One leucine in the target, a DUF4325 domain-containing protein from Cyclobacteriaceae, meets the starting nanobody in two ways: its backbone hydrogen-bonds to the binder's CDR3 loop, and its side chain lies against a phenylalanine of that loop.

Target sequence: MLIRVAHIVKETFTNQAGHDFYLHLKEVLKKGETIEVSFKDASAPSSSFLNSSFGALIEEIGLQEFLSLVKPRELTPTQAQMLKYYIQGFKSDSTKH

Starting nanobody: QVQLQESGGGLVQAGGSLRLSCAASGRTSSIKSMGWYRQAPGKERELVATISSDGRTRYADSVRGRFTIARDNAKNTVYLQMNSLNPEDTAVYYCNAESKSGDFNFRISYWGQGTQVTVSS

Co-folded model of the target and the binder:
């Protein structure tokens, strides 16, 4: 299933927008499908946005399950670098549940 | 990273043909698919055609039967043959490459600067 960040939230730099996106991700995940998350036309996400969206989901379901279900697509190289660094923080913190 | 260079755009009369080319350079071994998108003034960018590294193609309904995408893997170049052009095909055409990040199953989009295609009646 494909969802677009820019169609779900008005911006990608606040905790509130991140939480709104997280809630949408949870609704889609109830269907048991993998989610392709497109960053087409989205601003580069802030750490505040990521903490409330991908970070919250990783804490809830764990990093491996998150990576198997959520597939970031249409990333700019800058967005990809930011997401890589963000997710690498969870790899070094393997005790999060 | 990956750089994309488009060529082949221009002005053509309705019913005519053009062939677009897009050459990829840089870290091309990670490219999973290449393709073409287009954007007309006041409209969202839309898919035209894609070709995966295994040769599978996908076309927008509006161009099926008229446009053909092909890829030369040795040159890391994708071509879009556009036949039976009509004024509705007028747009900036963008080359796209999707590459795979090895660590997290990301797909990174690289874009060319675009080439104008104008179809006159």
């Amino acid at each position: 299933m494909l969802i677009r960040v820019a169609h779900i939230v008005k911006e990608t730099f606040t905790n509130q927008a991140g939480h709104d996106f997280y809630l949408h991700l949870k609704e889609v995940l109830k269907k048991g499908e993998t989610i392709e998350v497109s960053f087409k036309d989205a601003s580069a996400p802030s750490s505040s946005f990521l903490n409330s969206s991908f970070g919250a989901l990783i804490e809830e379901i764990g990093l491996q399950e998150f990576l198997s279900l959520v597939k970031p697509r249409e990333l700019t190289p800058t967005q990809a670098q930011m997401l890589k660094y963000y997710i690498q923080g969870f790899k070094s913190d393997s005790t999060k549940h | 990273q990956v750089q994309l260079q488009e060529s082949g755009g221009g002005l053509v009369q309705a019913g005519g043909s053009l062939r677009l080319s897009c050459a990829a350079s840089g870290r091309t071994s990670s490219i999973k698919s290449m393709g073409w998108y287009r954007q007309a003034p006041g409209k969202e960018r839309e898919l035209v055609a894609t070709i995966s590294s295994d040769g599978r193609t996908r076309y927008a309904d509006s161009v099926r039967g008229r446009f053909t995408i092909a890829r030369d893997n040795a040159k890391n170049t994708v071509y879009l043959q556009m036949n039976s052009l009509n004024p509705e095909d007028t747009a900036v055409y963008y080359c796209n490459a999707e590459s795979k990040s090895g660590d997290f199953n990301f797909r990174i989009s690289y874009w060319g600067q675009g080439t104008q295609v104008t179809v006159s009646s």

That leucine is target L75, numbering each chain sequentially rather than by an antibody scheme. The structures and binding effects described here are all computed, not measured. Each step makes one or more swaps in the reference, the best binder so far.

## Step 1: R107I

Binder R107 rests against the like-charged target R73 and forms backbone hydrogen bonds with target P72, E74 and L75. Isoleucine leaves predicted affinity about the same, so the reference stands. I107 still touches R73 but keeps only the backbone bond to P72. Relief of repulsion may offset the lost bonding.

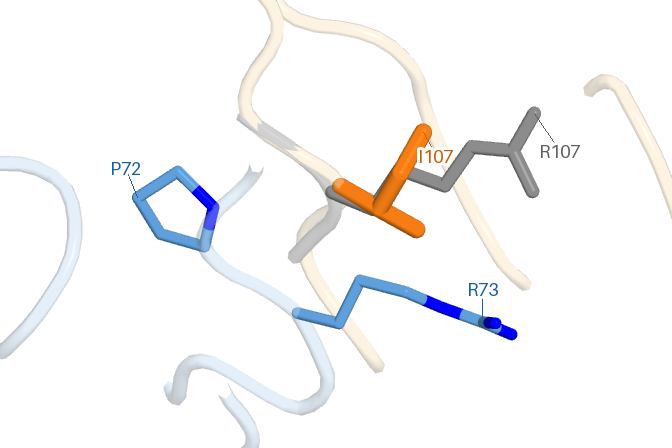
R107I beside target P72 and R73, with the old side chain gray, the new one orange and target residues blue. Here and below, any dashes link polar atoms that lie close in one sampled model; the discussion ignores those that don't recur across predictions.

## Step 2: S109D

Binder S109 pairs its backbone with that of target L75. The calculation favors aspartate, which enters the reference. D109 keeps the bond but sits near the negatively charged target E74, so the contacts do not explain the gain.

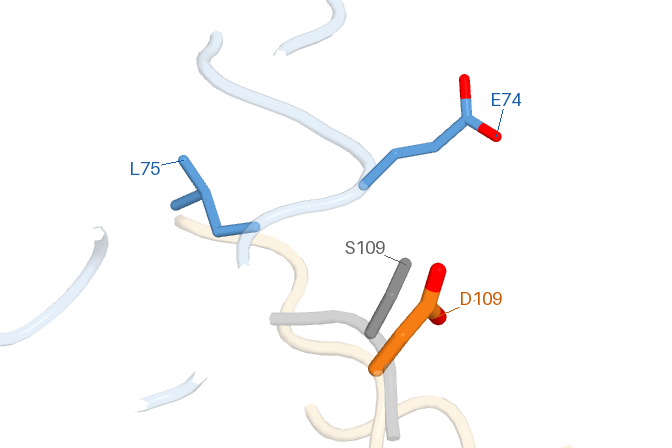
S109D with target E74 and L75.

## Step 3: I108W

Binder I108 lies against target P77 and A80. Tryptophan is expected to reduce affinity greatly and is dropped. The variant cannot be placed reliably on the target, perhaps because an indole ring is too bulky for this spot.

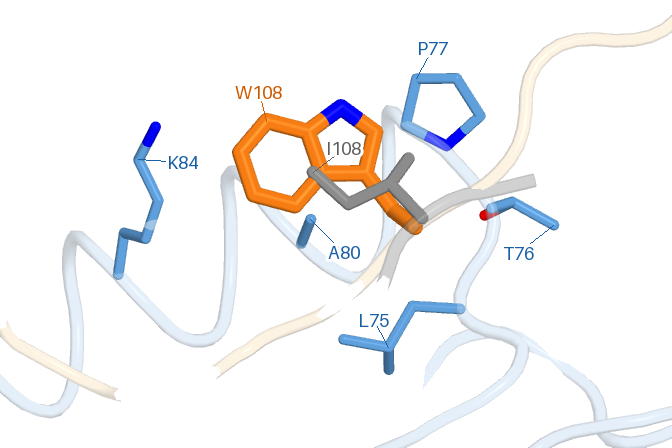
I108W among target L75, T76, P77, A80 and K84.

## Step 4: R107K

Binder R107 touches target R73 while bonding to the backbone on either side of it. With lysine, the calculation shows no clear preference, and arginine stays. K107 keeps these contacts, with its positive charge near R73. Backbone bonds need no particular side chain, which probably explains the tolerance.

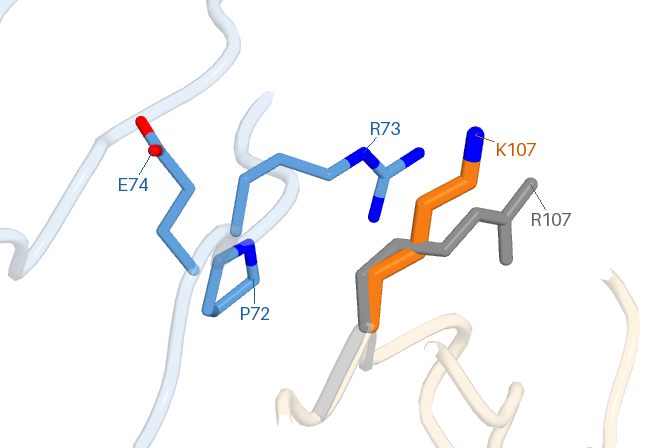
R107K next to target P72, R73 and E74.

## Step 5: S99V+S101D

Neither of these CDR3 serines has a lasting contact with the target. Together the swaps are expected to enhance affinity, and both are carried forward. D101 lies against target K84 and forms a salt bridge with it, while V99 remains unengaged. Binder D103 loses its own bridge to K84, and binder F104 loses touch with target L67. The new charge pair plausibly helps, but neither swap is tested alone.

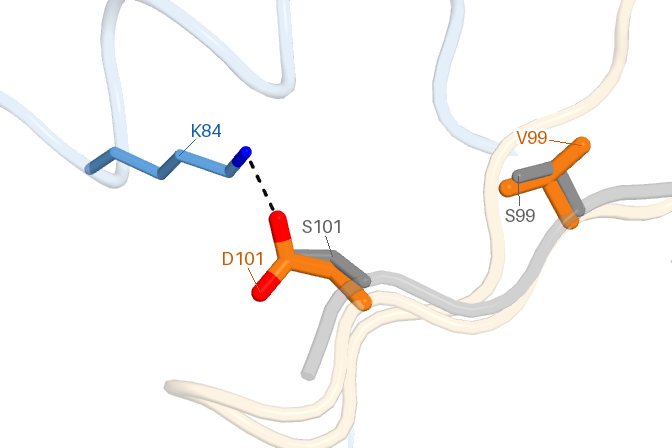
S99V+S101D shown with target K84.

## Step 6: D101F+D109E+Y110P

Binder D101 pairs with target K84, D109 bonds to the backbone of target L75, and Y110 leans on target P77. The combination is strongly disfavored by the calculation and is discarded. No dependable bound arrangement emerges. Losing a salt bridge could be responsible, as could a proline constraining the backbone, but the effects cannot be separated.

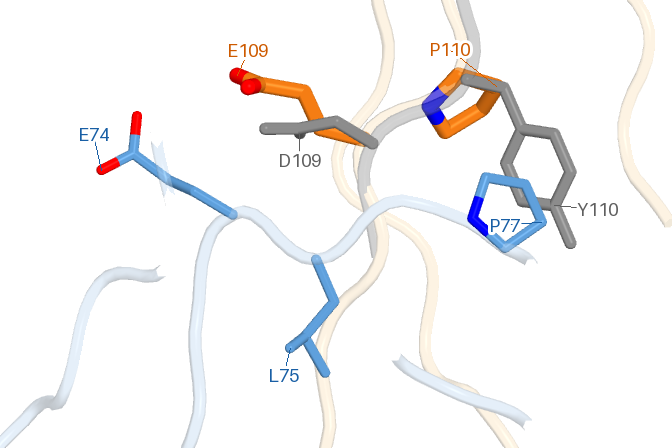
The D109E and Y110P swaps near target E74, L75 and P77.

## Step 7: R107Y

Binder R107 lies along target R73, its backbone bonded to target P72, E74 and L75. Expected affinity hardly moves with tyrosine, leaving the reference as it is. Y107 preserves those contacts without the positive charge. Binder E98 gains a salt bridge to R73 while binder N105 loses a backbone hydrogen bond to it, changes that may cancel.

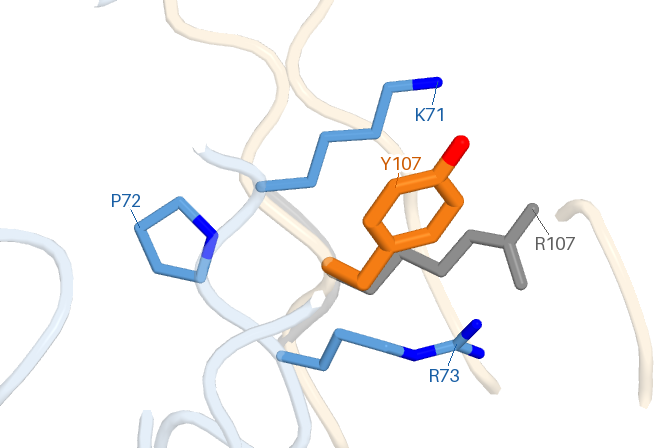
R107Y alongside target K71, P72 and R73.

## Step 8: I108W

In the current reference, binder I108 touches target L75 as well as P77 and A80. The calculation again strongly disfavors tryptophan, so isoleucine remains. As in step 3, there is no trustworthy model of the complex, which suggests that the swaps at 99 and 101 create no room for the ring.

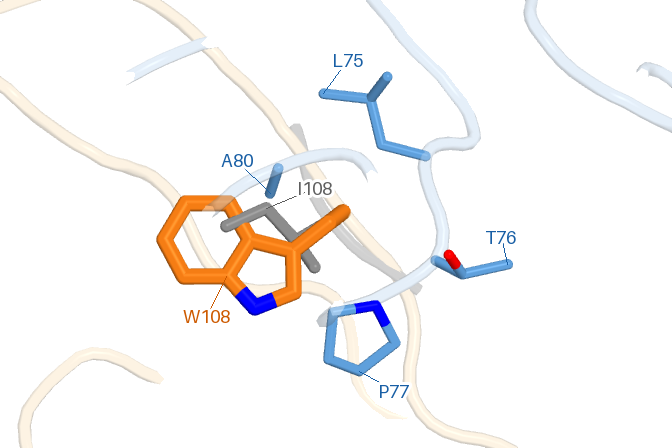
I108W with target L75, T76, P77 and A80.

## Step 9: F106Y

Binder F106 occupies a largely nonpolar pocket formed by target P72, L75, A80, L83, K84 and I87. Adding a hydroxyl is expected to reduce affinity sharply, and the swap is rejected. Y106 loses contact with A80 and I87. A hydroxyl is costly to bury without a hydrogen-bond partner, and it may also displace the ring.

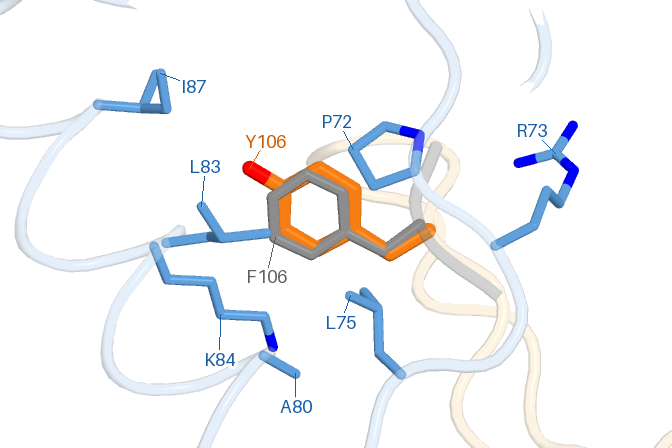
F106Y amid target P72, L75, A80, L83, K84 and I87.

## Step 10: D103E

Binder D103 has had no stable target partner since step 5. Glutamate is favored by the calculation and joins the reference. E103 forms a salt bridge with target K91, and binder F104 regains contact with target L67. The charge is unchanged, so the likely benefit is the reach of one extra methylene group.

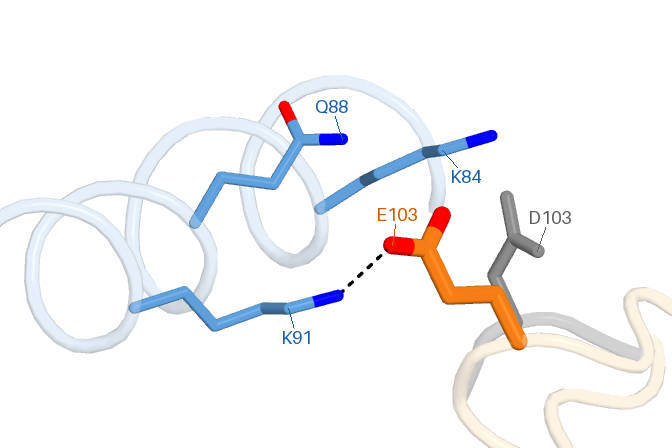
D103E near target K84, Q88 and K91.

## Step 11: S29G+F106L+R107I

Binder S29, in CDR1, has no regular target contact, whereas F106 fills the pocket and R107 rests on target R73. Predicted affinity is essentially unchanged, and none of the swaps is kept. G29 stays out of contact, L106 misses target L83 and I87, and I107 retains the backbone bonds. Target R73 gains a bridge to binder E98 and loses its bond to binder N105. Better charge pairing may balance a less filled pocket.

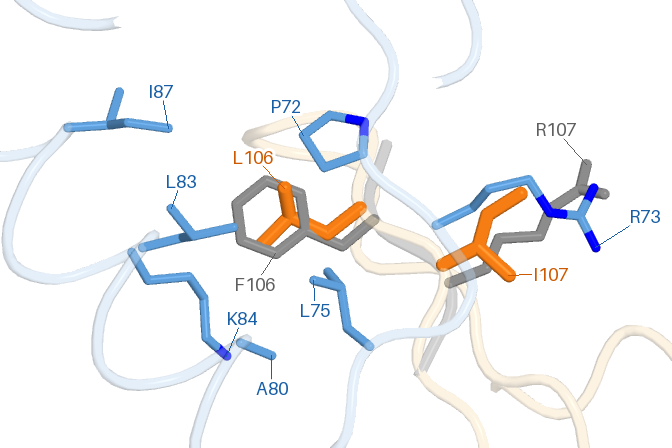
The F106L and R107I swaps with target P72, R73, L75, A80, L83, K84 and I87.

## Step 12: F104Q+F106Y+D109G

Binder F104 covers target L67, K84, I87, Q88 and K91, F106 sits in the pocket, and D109 bonds to target L75. A large reduction in affinity is expected, so the reference holds. The variant's placement is too uncertain to read contacts from. F106Y may suffice to explain this, given step 9, so the cost of the other swaps is unknown.

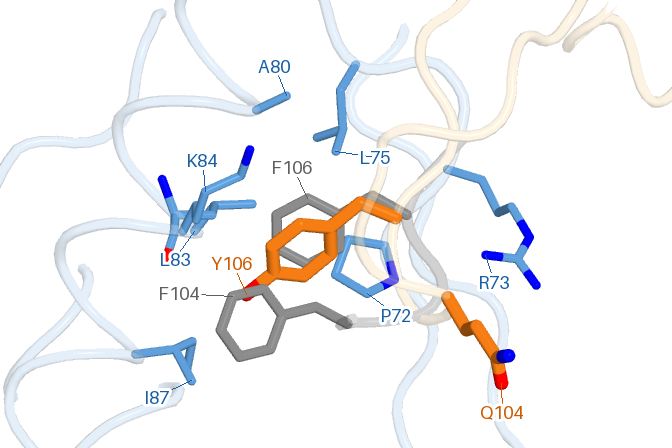
The F104Q and F106Y swaps with target P72, L75, A80, L83, K84 and I87.

## Step 13: K32R+N105Q+F106L

Binder K32, in CDR1, makes no persistent contact, N105 has a backbone hydrogen bond to target R73, and F106 fills the pocket. This set is expected to enhance affinity and becomes the reference.

R32 remains unengaged. Q105 lies against target L67 and K71 and hydrogen-bonds to K71, while binder F104 lets go of L67. L106 keeps the pocket contacts except target I87. Salt bridges also form from binder E98 to target R73 and from binder R107 to target E36. The added polar contacts may account for the gain, though no single swap can take credit.

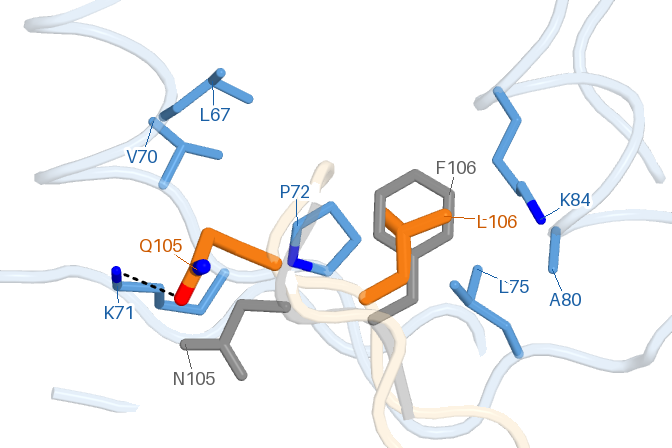
The N105Q and F106L swaps among target L67, V70, K71, P72, L75, A80 and K84.

## Step 14: Y110R

Binder Y110 sits against target P77. Arginine is heavily disfavored by the calculation, and tyrosine is retained. R110 still reaches P77, but binder Q105 loses target L67. Aromatic rings stack well on proline, and a flexible, charged side chain is probably a poor substitute.

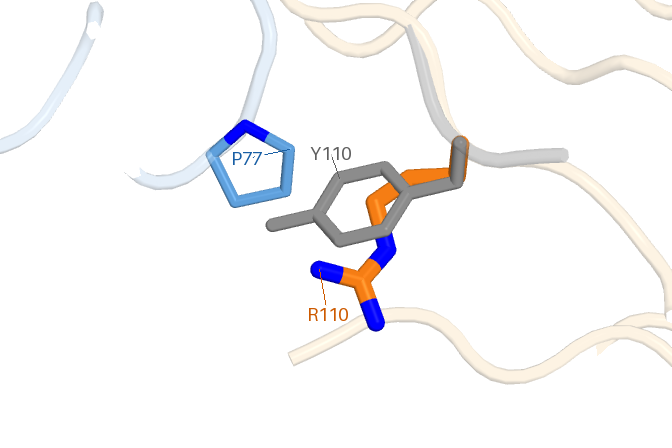
Y110R beside target P77.

## Step 15: D109S

Binder D109 bonds to the backbone of target L75, close to target E74. Restoring serine is expected to reduce affinity substantially, so aspartate stays. S109 keeps the bond and removes the like-charge pairing, while binder Q105 slips off target L67. The result agrees with step 2, but the local contacts still do not explain it.

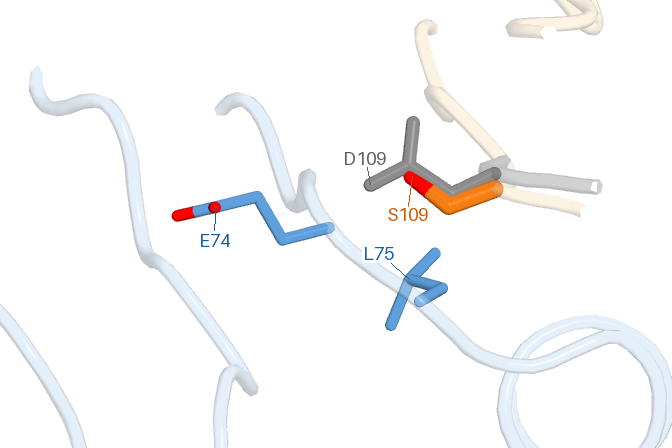
D109S with target E74 and L75.

## Step 16: I108L

Binder I108 nestles against target L75, P77 and A80. The calculation disfavors leucine, though less severely than tryptophan, and it is not adopted. L108 touches the same residues, but binder Q105 no longer lies snugly against target L67 and K71. Since leucine and isoleucine are isomers, shape is the likely cause: branching near the backbone may help position the loop.

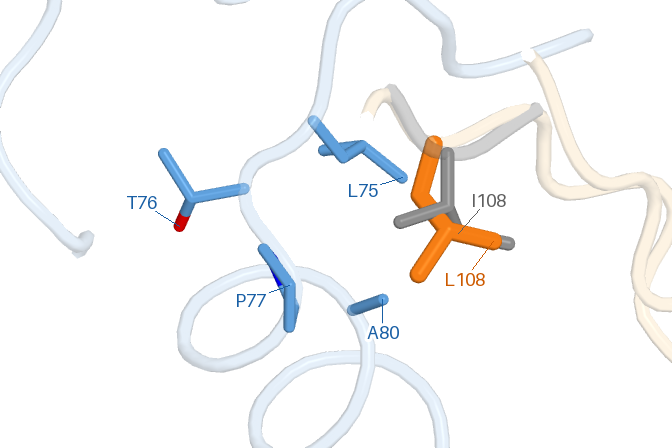
I108L next to target L75, T76, P77 and A80.

## Step 17: E98D

Binder E98 forms a salt bridge with target R73. Shortening it is expected to reduce affinity greatly, and glutamate is kept. D98 has no stable target contact. Binder Q105 gains a backbone hydrogen bond to R73 but loses target L67, L106 loses target L83, and R107 loses its bridge to target E36. Aspartate probably falls short of R73, with effects that spread along the loop.

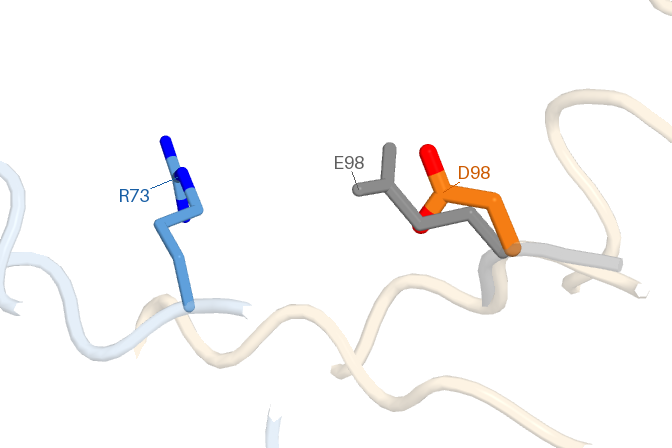
E98D with target R73.

## Step 18: D101Y+L106I+R107D

Binder D101 pairs with target K84, L106 occupies the pocket, and R107 bridges to target E36 while bonding to the target backbone. The calculation strongly disfavors the trio, and the reference is unchanged. No credible bound structure results. Giving up the charges that pair with K84 and E36 is a plausible cause, although isoleucine may also fit the pocket poorly.

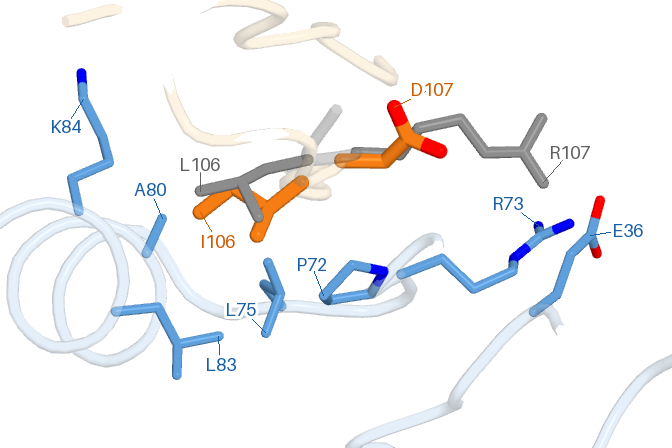
The L106I and R107D swaps, laid onto the earlier design's pose, with target E36, P72, R73, L75, A80, L83 and K84.

## The resulting design

The best design overall is the reference from step 13, carrying K32R+S99V+S101D+D103E+N105Q+F106L+S109D. It is strongly favored over the start by the calculation, and its interface is predicted with confidence.

Final nanobody: QVQLQESGGGLVQAGGSLRLSCAASGRTSSIRSMGWYRQAPGKERELVATISSDGRTRYADSVRGRFTIARDNAKNTVYLQMNSLNPEDTAVYYCNAEVKDGEFQLRIDYWGQGTQVTVSS

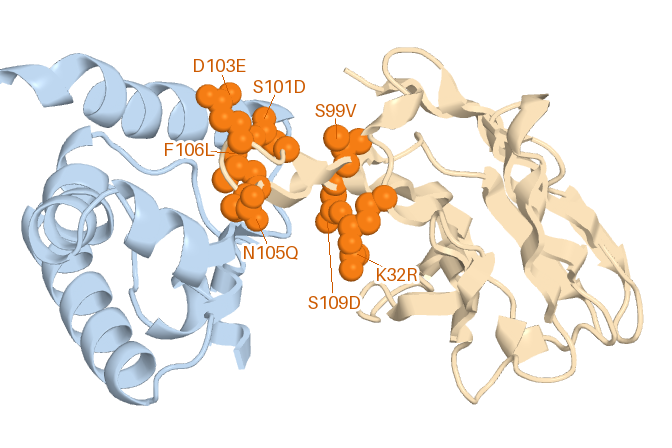
The whole final complex, with the target pale blue, the binder pale orange and side chains that differ from the start as orange spheres.

Against this target, the predictions favor a CDR3 whose backbone at 107 and 109 pairs with target P72, E74 and L75, with well-fitted hydrophobic side chains alongside. That means phenylalanine or leucine at binder position 106, isoleucine at 108 and tyrosine at 110. Binder F104 covers the target helix around I87, though it is never varied alone.

Around this core, the favored designs place acids within reach of the target's basic residues: binder E98 for target R73, D101 for target K84 and E103 for target K91. Aspartate is preferred to serine at binder position 109 for unclear reasons, and binder Q105 adds a hydrogen bond to target K71. Binder position 107 accepts isoleucine, lysine or tyrosine, at least before its arginine bridges to target E36.

The predictions argue against tyrosine at binder position 106, tryptophan or leucine at 108, arginine at 110, and the shorter acid at 98 or 103.